Researcher: The target is a bacterial ATP-binding protein, with this sequence: MNKLGTLYFFTGKMGAGKSTTAKKLEINKNAILLSEDDWLSQLYPNEITTFDDYLKYSKLIKPLLKEHIQRILKVGSNVVLDFPGNTKAQRSWLLSIATEIKANHELIFLNIDDEKCLERIKKRSIEEPSRKNFDTKETFEYVSSFFEEPLLSEGLNINEIKGSGTEI

The starting design is a 73-residue minibinder: QDLSDLDITLVERFSVGGYPVFIYAAKDKDGKKYLLVVIFNSDGSIVYKEIKELGNNPEAVKEIVKRIKDAFQ

Backbone model:
Amino acid sequence: MNKLGTLYFFTGKMGAGKSTTAKKLEINKNAILLSEDDWLSQLYPNEITTFDDYLKYSKLIKPLLKEHIQRILKVGSNVVLDFPGNTKAQRSWLLSIATEIKANHELIFLNIDDEKCLERIKKRSIEEPSRKNFDTKETFEYVSSFFEEPLLSEGLNINEIKGSGTEI
Amino acid sequence: QDLSDLDITLVERFSVGGYPVFIYAAKDKDGKKYLLVVIFNSDGSIVYKEIKELGNNPEAVKEIVKRIKDAFQ
């Protein structure tokens, strides 16, 4: 087995800058960026009309995505996943993609203060009117209650980013 | 369908299977009423949303809550 690519994935609260950071990392690591939202919308256009549909199709694509990502890593290309990673279960699945083939991984932990996250959410609500009613402090607080801080016991190689995030 | 013009009020908030769920009562400028369901992932991305014109069904919120919870059965 020749040198494998590295798998990059993220943990960070709403407003921490995951998508922006993923795009920067794509360039800086010469990586292939994959987004979960893009896959569902392109594979199942007009098929997701209920939450049950979302759960069904999300479950169906996961094993195919894992195999595809592993093939990319095996040819030596880096992969950046713009995927949800805020729970231990989510990170466990992401980590398994790399560990099953003995590829390196890096969790980018966007450890951004709540006040800064809220500031960014407020800015986004102005720039993207479709999110105005949802990019709120109430949404941030409730969604953040589901955040599970990454632990070293999870077996993650953590790269923690604080503040502005210019160190990527 | 311009959600930024709606006058919304949160009606129900719960979680199922680790997904935060928000249900809003919404009203447009003409006074037309809707229910809006927004389901988030743990990072605040929206994984599902649905808008339904609100009729005279007093059980509409309860029915939506049941449907979402049943999706995990």
């Amino acid at each position: 087995m020749n040198k494998l690519g590295t798998l990059y994935f993220f943990t960070g609260k709403m407003g921490a800058g995951k998508s922006t950071t993923a795009k920067k990392l794509e360039i800086n690591k010469n990586a292939i960026l994959l987004s979960e939202d893009d896959w569902l919308s392109q594979l199942y256009p007009n098929e997701i009309t209920t939450f049950d549909d979302y759960l069904k199709y999300s479950k169906l694509i996961k094993p195919l995505l894992k195999e595809h990502i592993q093939r990319i890593l095996k040819v030596g290309s880096n992969v950046v996943l713009d995927f949800p990673g805020n729970t231990k279960a989510q990170r466990s699945w992401l980590l398994s993609i790399a560990t099953e083939i003995k590829a390196n991984h890096e969790l980018i932990f966007l450890n951004i203060d709540d006040e800064k996250c809220l500031e960014r959410i407020k800015k986004r609500s102005i720039e993207e009117p479709s999110r105005k009613n949802f990019d709120t402090k109430e949404t941030f607080e409730y969604v953040s209650s589901f955040f599970e801080e990454p632990l070293l016991s999870e077996g993650l190689n953590i790269n923690e980013i604080k503040g502005s995030g210019t160190e990527i | 369908q311009d959600l930024s013009d709606l006058d919304i009020t949160l009606v129900e908030r719960f979680s199922v299977g680790g997904y935060p769920v928000f249900i809003y009562a919404a009203k447009d400028k003409d006074g037309k009423k809707y229910l809006l369901v927004v389901i988030f992932n743990s990072d605040g991305s929206i994984v599902y949303k649905e808008i339904k014109e609100l009729g005279n069904n007093p059980e509409a919120v309860k029915e939506i809550v049941k449907r979402i919870k049943d999706a995990f059965q």

What does the site look like?

Modeller: It is largely helical. Target Phe51, Tyr54 and Leu55 form one hydrophobic patch, and Phe134, Tyr142, Val143 and Phe146 form another. The binder lays its strands across both, while a loop reaches the target's polar Lys18, Asn86 and Gln90. All structures and outcomes here are computational predictions, not measurements.

Researcher: What happens with Arg13 to Lys and Tyr48 to Phe in the binder?

Modeller: Computed binding goes up, and this mutant becomes the reference, the design that further edits build on and are compared with. Lys13 keeps arginine's salt bridge to target Glu138 and its contact with Tyr142. Phe48 still rests against target Thr49, Thr50 and Phe51, without tyrosine's hydrogen bond to the Thr49 backbone. Some contacts disappear elsewhere too, so the contacts don't explain the gain.

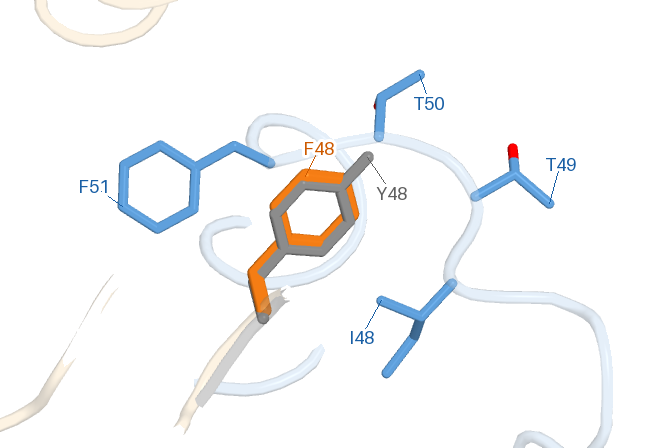
Tyr48 to Phe beside target Thr49, Thr50 and Phe51, with the old side chain gray, the new one orange and target residues blue. Each close-up shows one of several predicted models, with close polar atoms joined by dashes; the discussion ignores those that don't recur across predictions.

Researcher: What about Phe22 to Met, Ile39 to Asn and Phe40 to Gln?

Modeller: Predicted binding is far weaker. In the reference, Phe22 lies against target Thr139 and Tyr142, Ile39 against target Phe51, and Phe40 against target Phe134, Thr139 and Val143. The mutant cannot be placed reliably. Putting polar amides on these hydrophobic surfaces is probably costly, though no edit is tested alone.

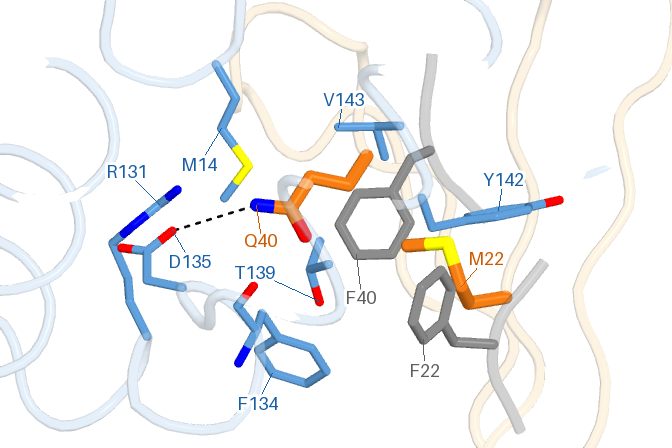
Phe40 to Gln and Phe22 to Met near target Phe134, Thr139, Tyr142 and Val143.

Researcher: And Ser15 to Pro, Ser42 to Thr and Asn56 to His?

Modeller: Computed binding hardly moves, so the reference stays. Pro15 still touches target Phe146 but loses the backbone hydrogen bond to Tyr142, consistent with proline having no amide hydrogen. Thr42 preserves serine's hydrogen bonds to target Asn86 and Gln90, and binder position 56 makes no lasting contact either way. Contacts gained elsewhere may offset the lost bond.

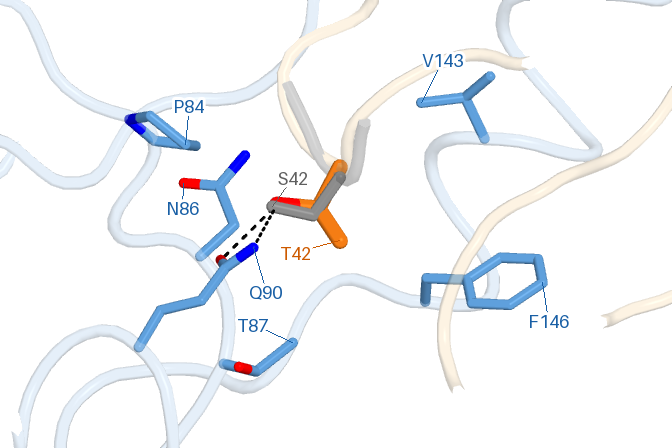
Ser42 to Thr beside target Asn86, Thr87 and Gln90.

Researcher: How do Ser4 to Val and Asp43 to Glu fare?

Modeller: They are expected to reduce affinity. Val4 makes fuller contact with target Pro129 and adds Ser130, while Glu43 keeps the salt bridge to target Lys18 and reaches Asn86 and the Gly85 backbone. However, binder Asn41 loses its contact with target Pro84 and its hydrogen bond to Gln90. The longer acid may unsettle this loop.

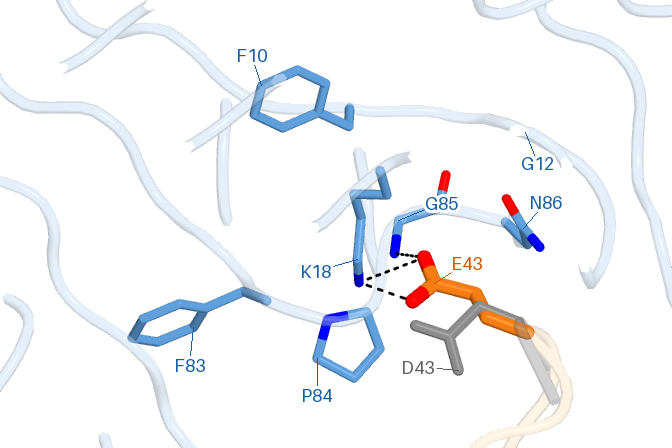
Asp43 to Glu among target Lys18, Pro84, Gly85 and Asn86.

Researcher: What comes of Lys13 to Met, Val47 to Ala and Phe72 to Trp?

Modeller: The modelled interaction gets much weaker. Gone are Lys13's salt bridge to target Glu138, Val47's contact with target Tyr54, and Phe72's packing against target Phe51 and Leu55. None of the replacements holds a steady contact. The binder shifts, and its Tyr19 leaves target Tyr54 and Leu55, suggesting a disrupted fit on that patch.

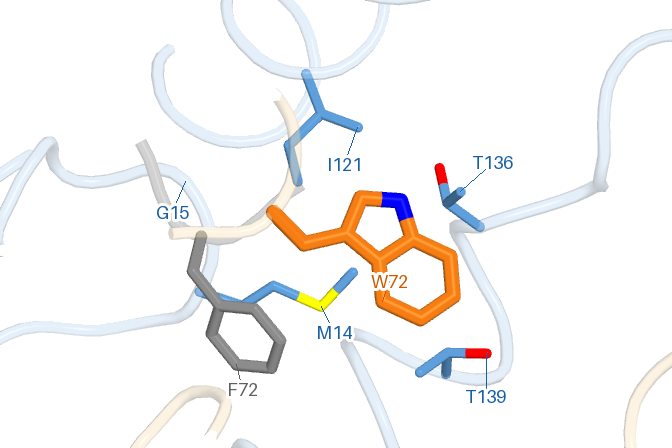
Phe72 to Trp, with the old binder laid onto the new pose, near target Met14, Ile121 and Thr136.

Researcher: And Leu3 to Phe with Phe48 to Asp?

Modeller: Predicted binding is about the same, and neither edit is kept. Position 3 trades packing against target Phe134 for a backbone hydrogen bond to Asn133. Asp48 loses target Thr49 but stays against Thr50 and Phe51, and its hydrogen bond to the Phe51 backbone may compensate for the missing ring.

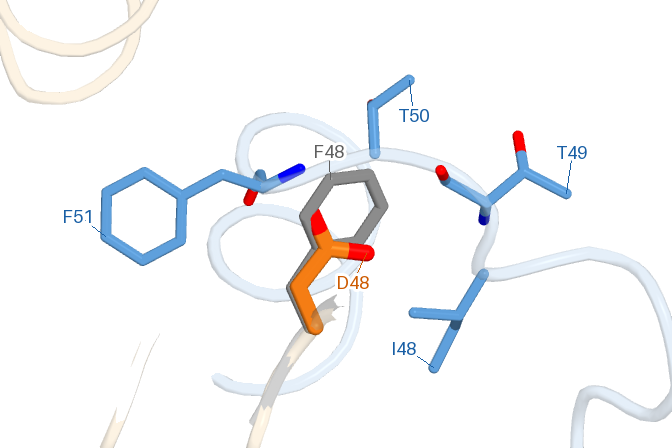
Phe48 to Asp beside target Thr49, Thr50 and Phe51.

Researcher: What about Lys13 to Arg and Phe40 to Trp?

Modeller: The pair is predicted to impair binding severely. No dependable pose emerges, so the new contacts are unknown. Arg13 pairs with target Glu138 in the starting design, which hints that the trouble is fitting tryptophan where Phe40 meets target Phe134, Thr139 and Val143. That remains an inference.

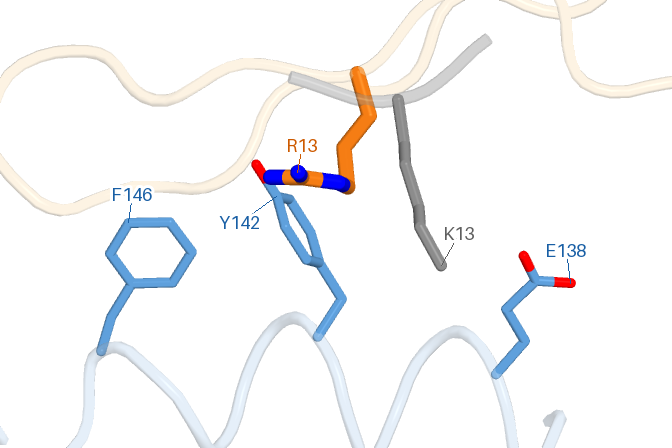
Lys13 to Arg, with the mutant laid onto the earlier design's pose, near target Glu138 and Tyr142.

Researcher: How about Lys13 to Ser, Ile39 to Val and Phe48 to Ala?

Modeller: Computed binding stays roughly level, leaving the reference in place. Ser13 loses the salt bridge but still touches target Tyr142, Val39 retains target Phe51, and Ala48 reaches only target Thr50. Binder Val16 gains contact with target Phe51, and binder Asn41 hydrogen-bonds to target Tyr54, perhaps balancing the losses.

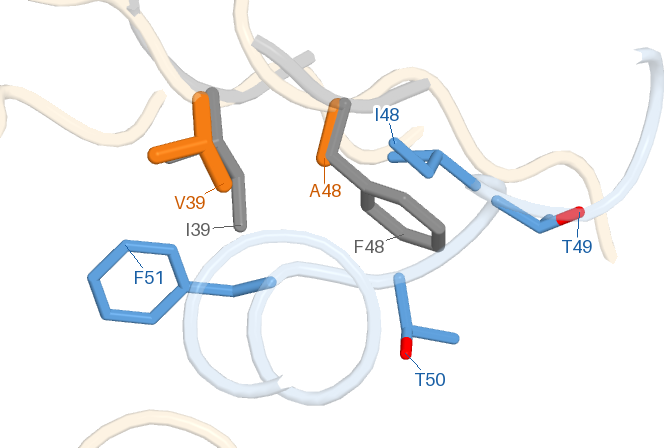
Phe48 to Ala and Ile39 to Val near target Thr49, Thr50 and Phe51.

Researcher: What do Tyr24 to Asp, Leu36 to Val and Ser42 to Thr do?

Modeller: The modelled interaction gets weaker. Tyr24 lies against target Phe134, a contact that Asp24 loses, although the shortened Val36 still reaches that ring. Thr42 keeps its hydrogen bonds and adds contact with target Thr87. Replacing an aromatic neighbor of target Phe134 with a charge plausibly contributes.

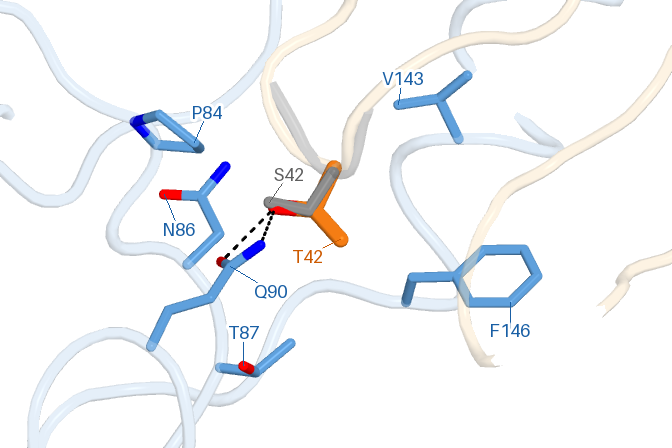
Ser42 to Thr with target Asn86, Thr87 and Gln90.

Researcher: And Phe22 to Tyr with Ile46 to Val?

Modeller: Computed binding goes down sharply. Tyr22 keeps the ring's contacts and adds a hydrogen bond to target Glu138, but binder Leu10 loses touch with that residue. Val46 no longer reaches target Phe134 and only grazes Arg131. Either an awkwardly placed hydroxyl or poorer cover of target Phe134 could be responsible.

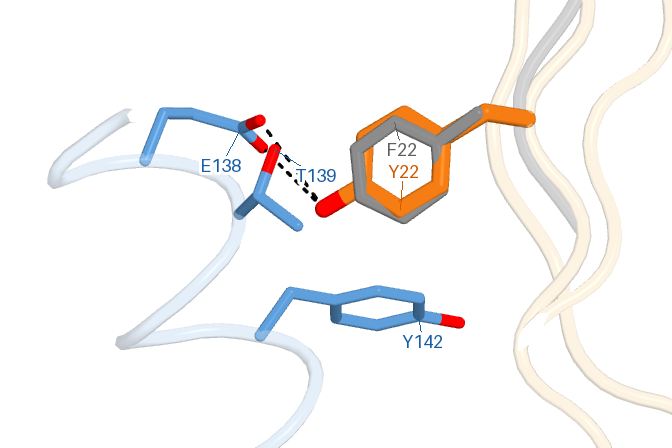
Phe22 to Tyr beside target Glu138, Thr139 and Tyr142.

Researcher: What happens with Ile8 to Val, Phe14 to Met and Tyr24 to Ile?

Modeller: This mutant is expected to reduce affinity greatly. Val8 loses contact with target Asn133, and Ile24 only brushes target Phe134. Met14 keeps its backbone hydrogen bond to target Tyr142, but binder Ser15 loses its own. The smaller side chains at 8 and 24 seem to leave this side underfilled.

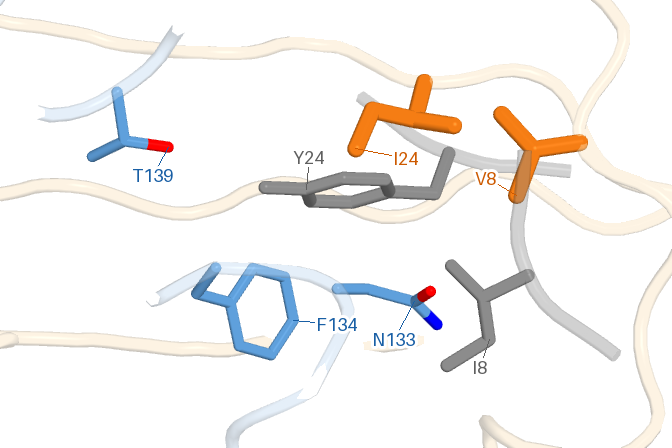
Tyr24 to Ile and Ile8 to Val near target Asn133 and Phe134.

Researcher: What about Ile8 to Met, Ile39 to Val and Ser42 to Thr?

Modeller: Together they are predicted to improve binding, and all three enter the reference. Where Ile8 touches only target Asn133, the longer, flexible Met8 also reaches target Phe134. Val39 holds target Phe51, Thr42 retains its hydrogen bonds, and binder Asp43 gains packing against target Lys18 while leaving Pro84. Better cover of target Phe134 is a plausible reason, but Met8's contribution isn't isolated.

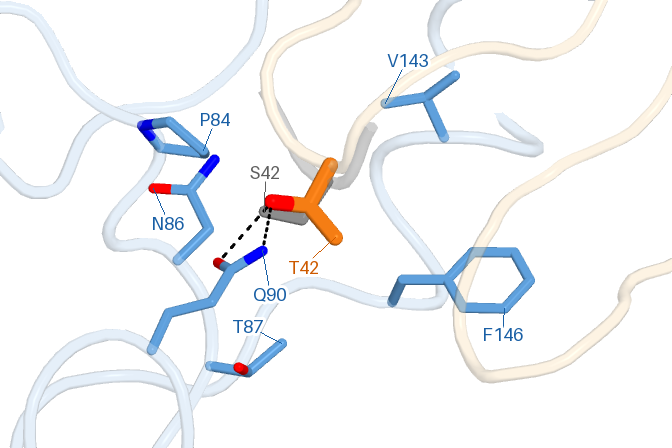
Ser42 to Thr near target Pro84, Asn86 and Gln90.

Researcher: How do Phe14 to Met and Asp43 to Leu fare?

Modeller: Predicted binding is weaker than for the new reference. Met14 preserves the backbone hydrogen bond to target Tyr142. Leu43 touches target Lys18 and Pro84 but cannot form aspartate's salt bridge, and binder Asn41 loses its hydrogen bond to target Gln90. Hydrophobic contact seems a poor substitute for those polar links.

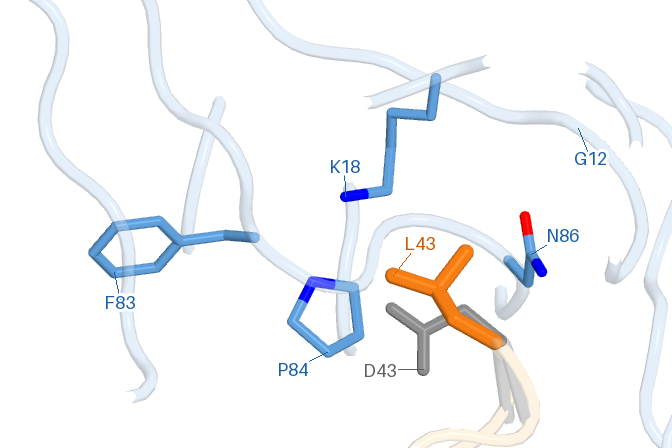
Asp43 to Leu beside target Lys18 and Pro84.

Researcher: And Thr42 to Tyr with Ile46 to Tyr?

Modeller: The modelled interaction becomes far weaker. Tyr42 leans on target Asn86 and Val143, giving up the hydrogen bonds to Asn86 and Gln90. Tyr46 leaves target Phe134 and scarcely reaches Arg131. Binder Phe40 and Asn41 also lose target Val143 and Gln90, respectively, suggesting that the loop cannot accommodate both rings.

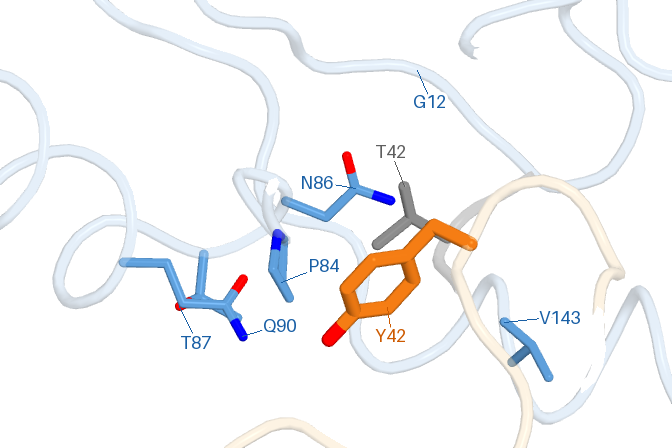
Thr42 to Tyr, with the old binder laid onto the new pose, near target Asn86, Gln90 and Val143.

Researcher: What comes of Leu3 to Tyr, Tyr19 to Val and Phe40 to Asn?

Modeller: Computed binding goes down a long way. Tyr3 maintains contact with target Phe134, but Val19 loses tyrosine's spread over target Phe51, Tyr54 and Leu55. Asn40 keeps target Thr139 while losing Phe134 and Val143. Stripping rings from both hydrophobic patches probably explains the drop.

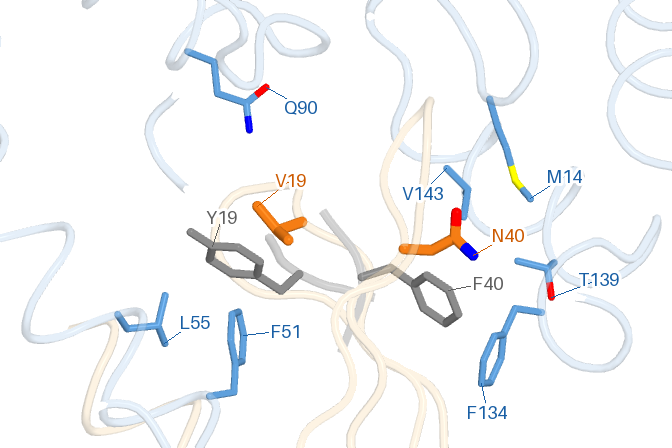
Phe40 to Asn and Tyr19 to Val with target Phe51, Leu55, Phe134, Thr139 and Val143.

Researcher: Which design is best overall?

Modeller: The one carrying Ile8 to Met, Arg13 to Lys, Ile39 to Val, Ser42 to Thr and Tyr48 to Phe. Its predicted binding is far stronger than the starting design's, and its interface is modelled with confidence.

Its sequence is: QDLSDLDMTLVEKFSVGGYPVFIYAAKDKDGKKYLLVVVFNTDGSIVFKEIKELGNNPEAVKEIVKRIKDAFQ

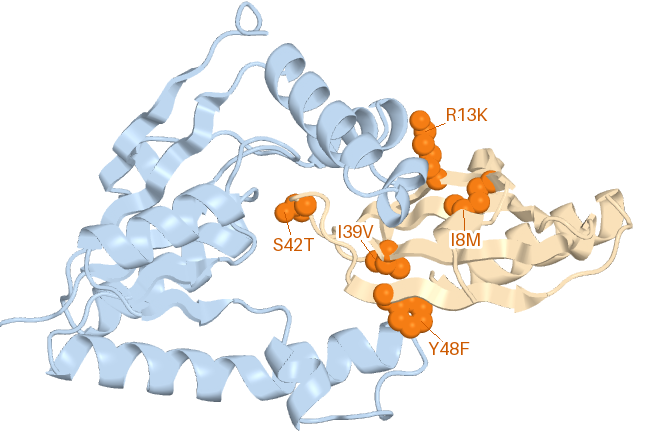
The whole final complex, with the target pale blue, the binder pale orange and side chains that differ from the start as orange spheres.

Researcher: So what does this target want from a binder?

Modeller: With the caution that edits come in groups, the predictions favor close hydrophobic cover of both patches. That means phenylalanine at binder positions 22 and 40, with Met8, Tyr24, Leu36 and Ile46 gathered around target Phe134. On the other patch, they favor the binder's aromatic Tyr19, supported by nonpolar Val39, Val47 and Phe72.

In the binder's loop, they favor compact polar residues: Asn41 and Thr42 hydrogen-bonding to target Gln90, and Asp43 paired with target Lys18. Binder positions 13 and 48 appear more tolerant. The predictions argue against polar or larger replacements at 40, trimming the side chains that meet target Phe134, and crowding the loop or removing its charge.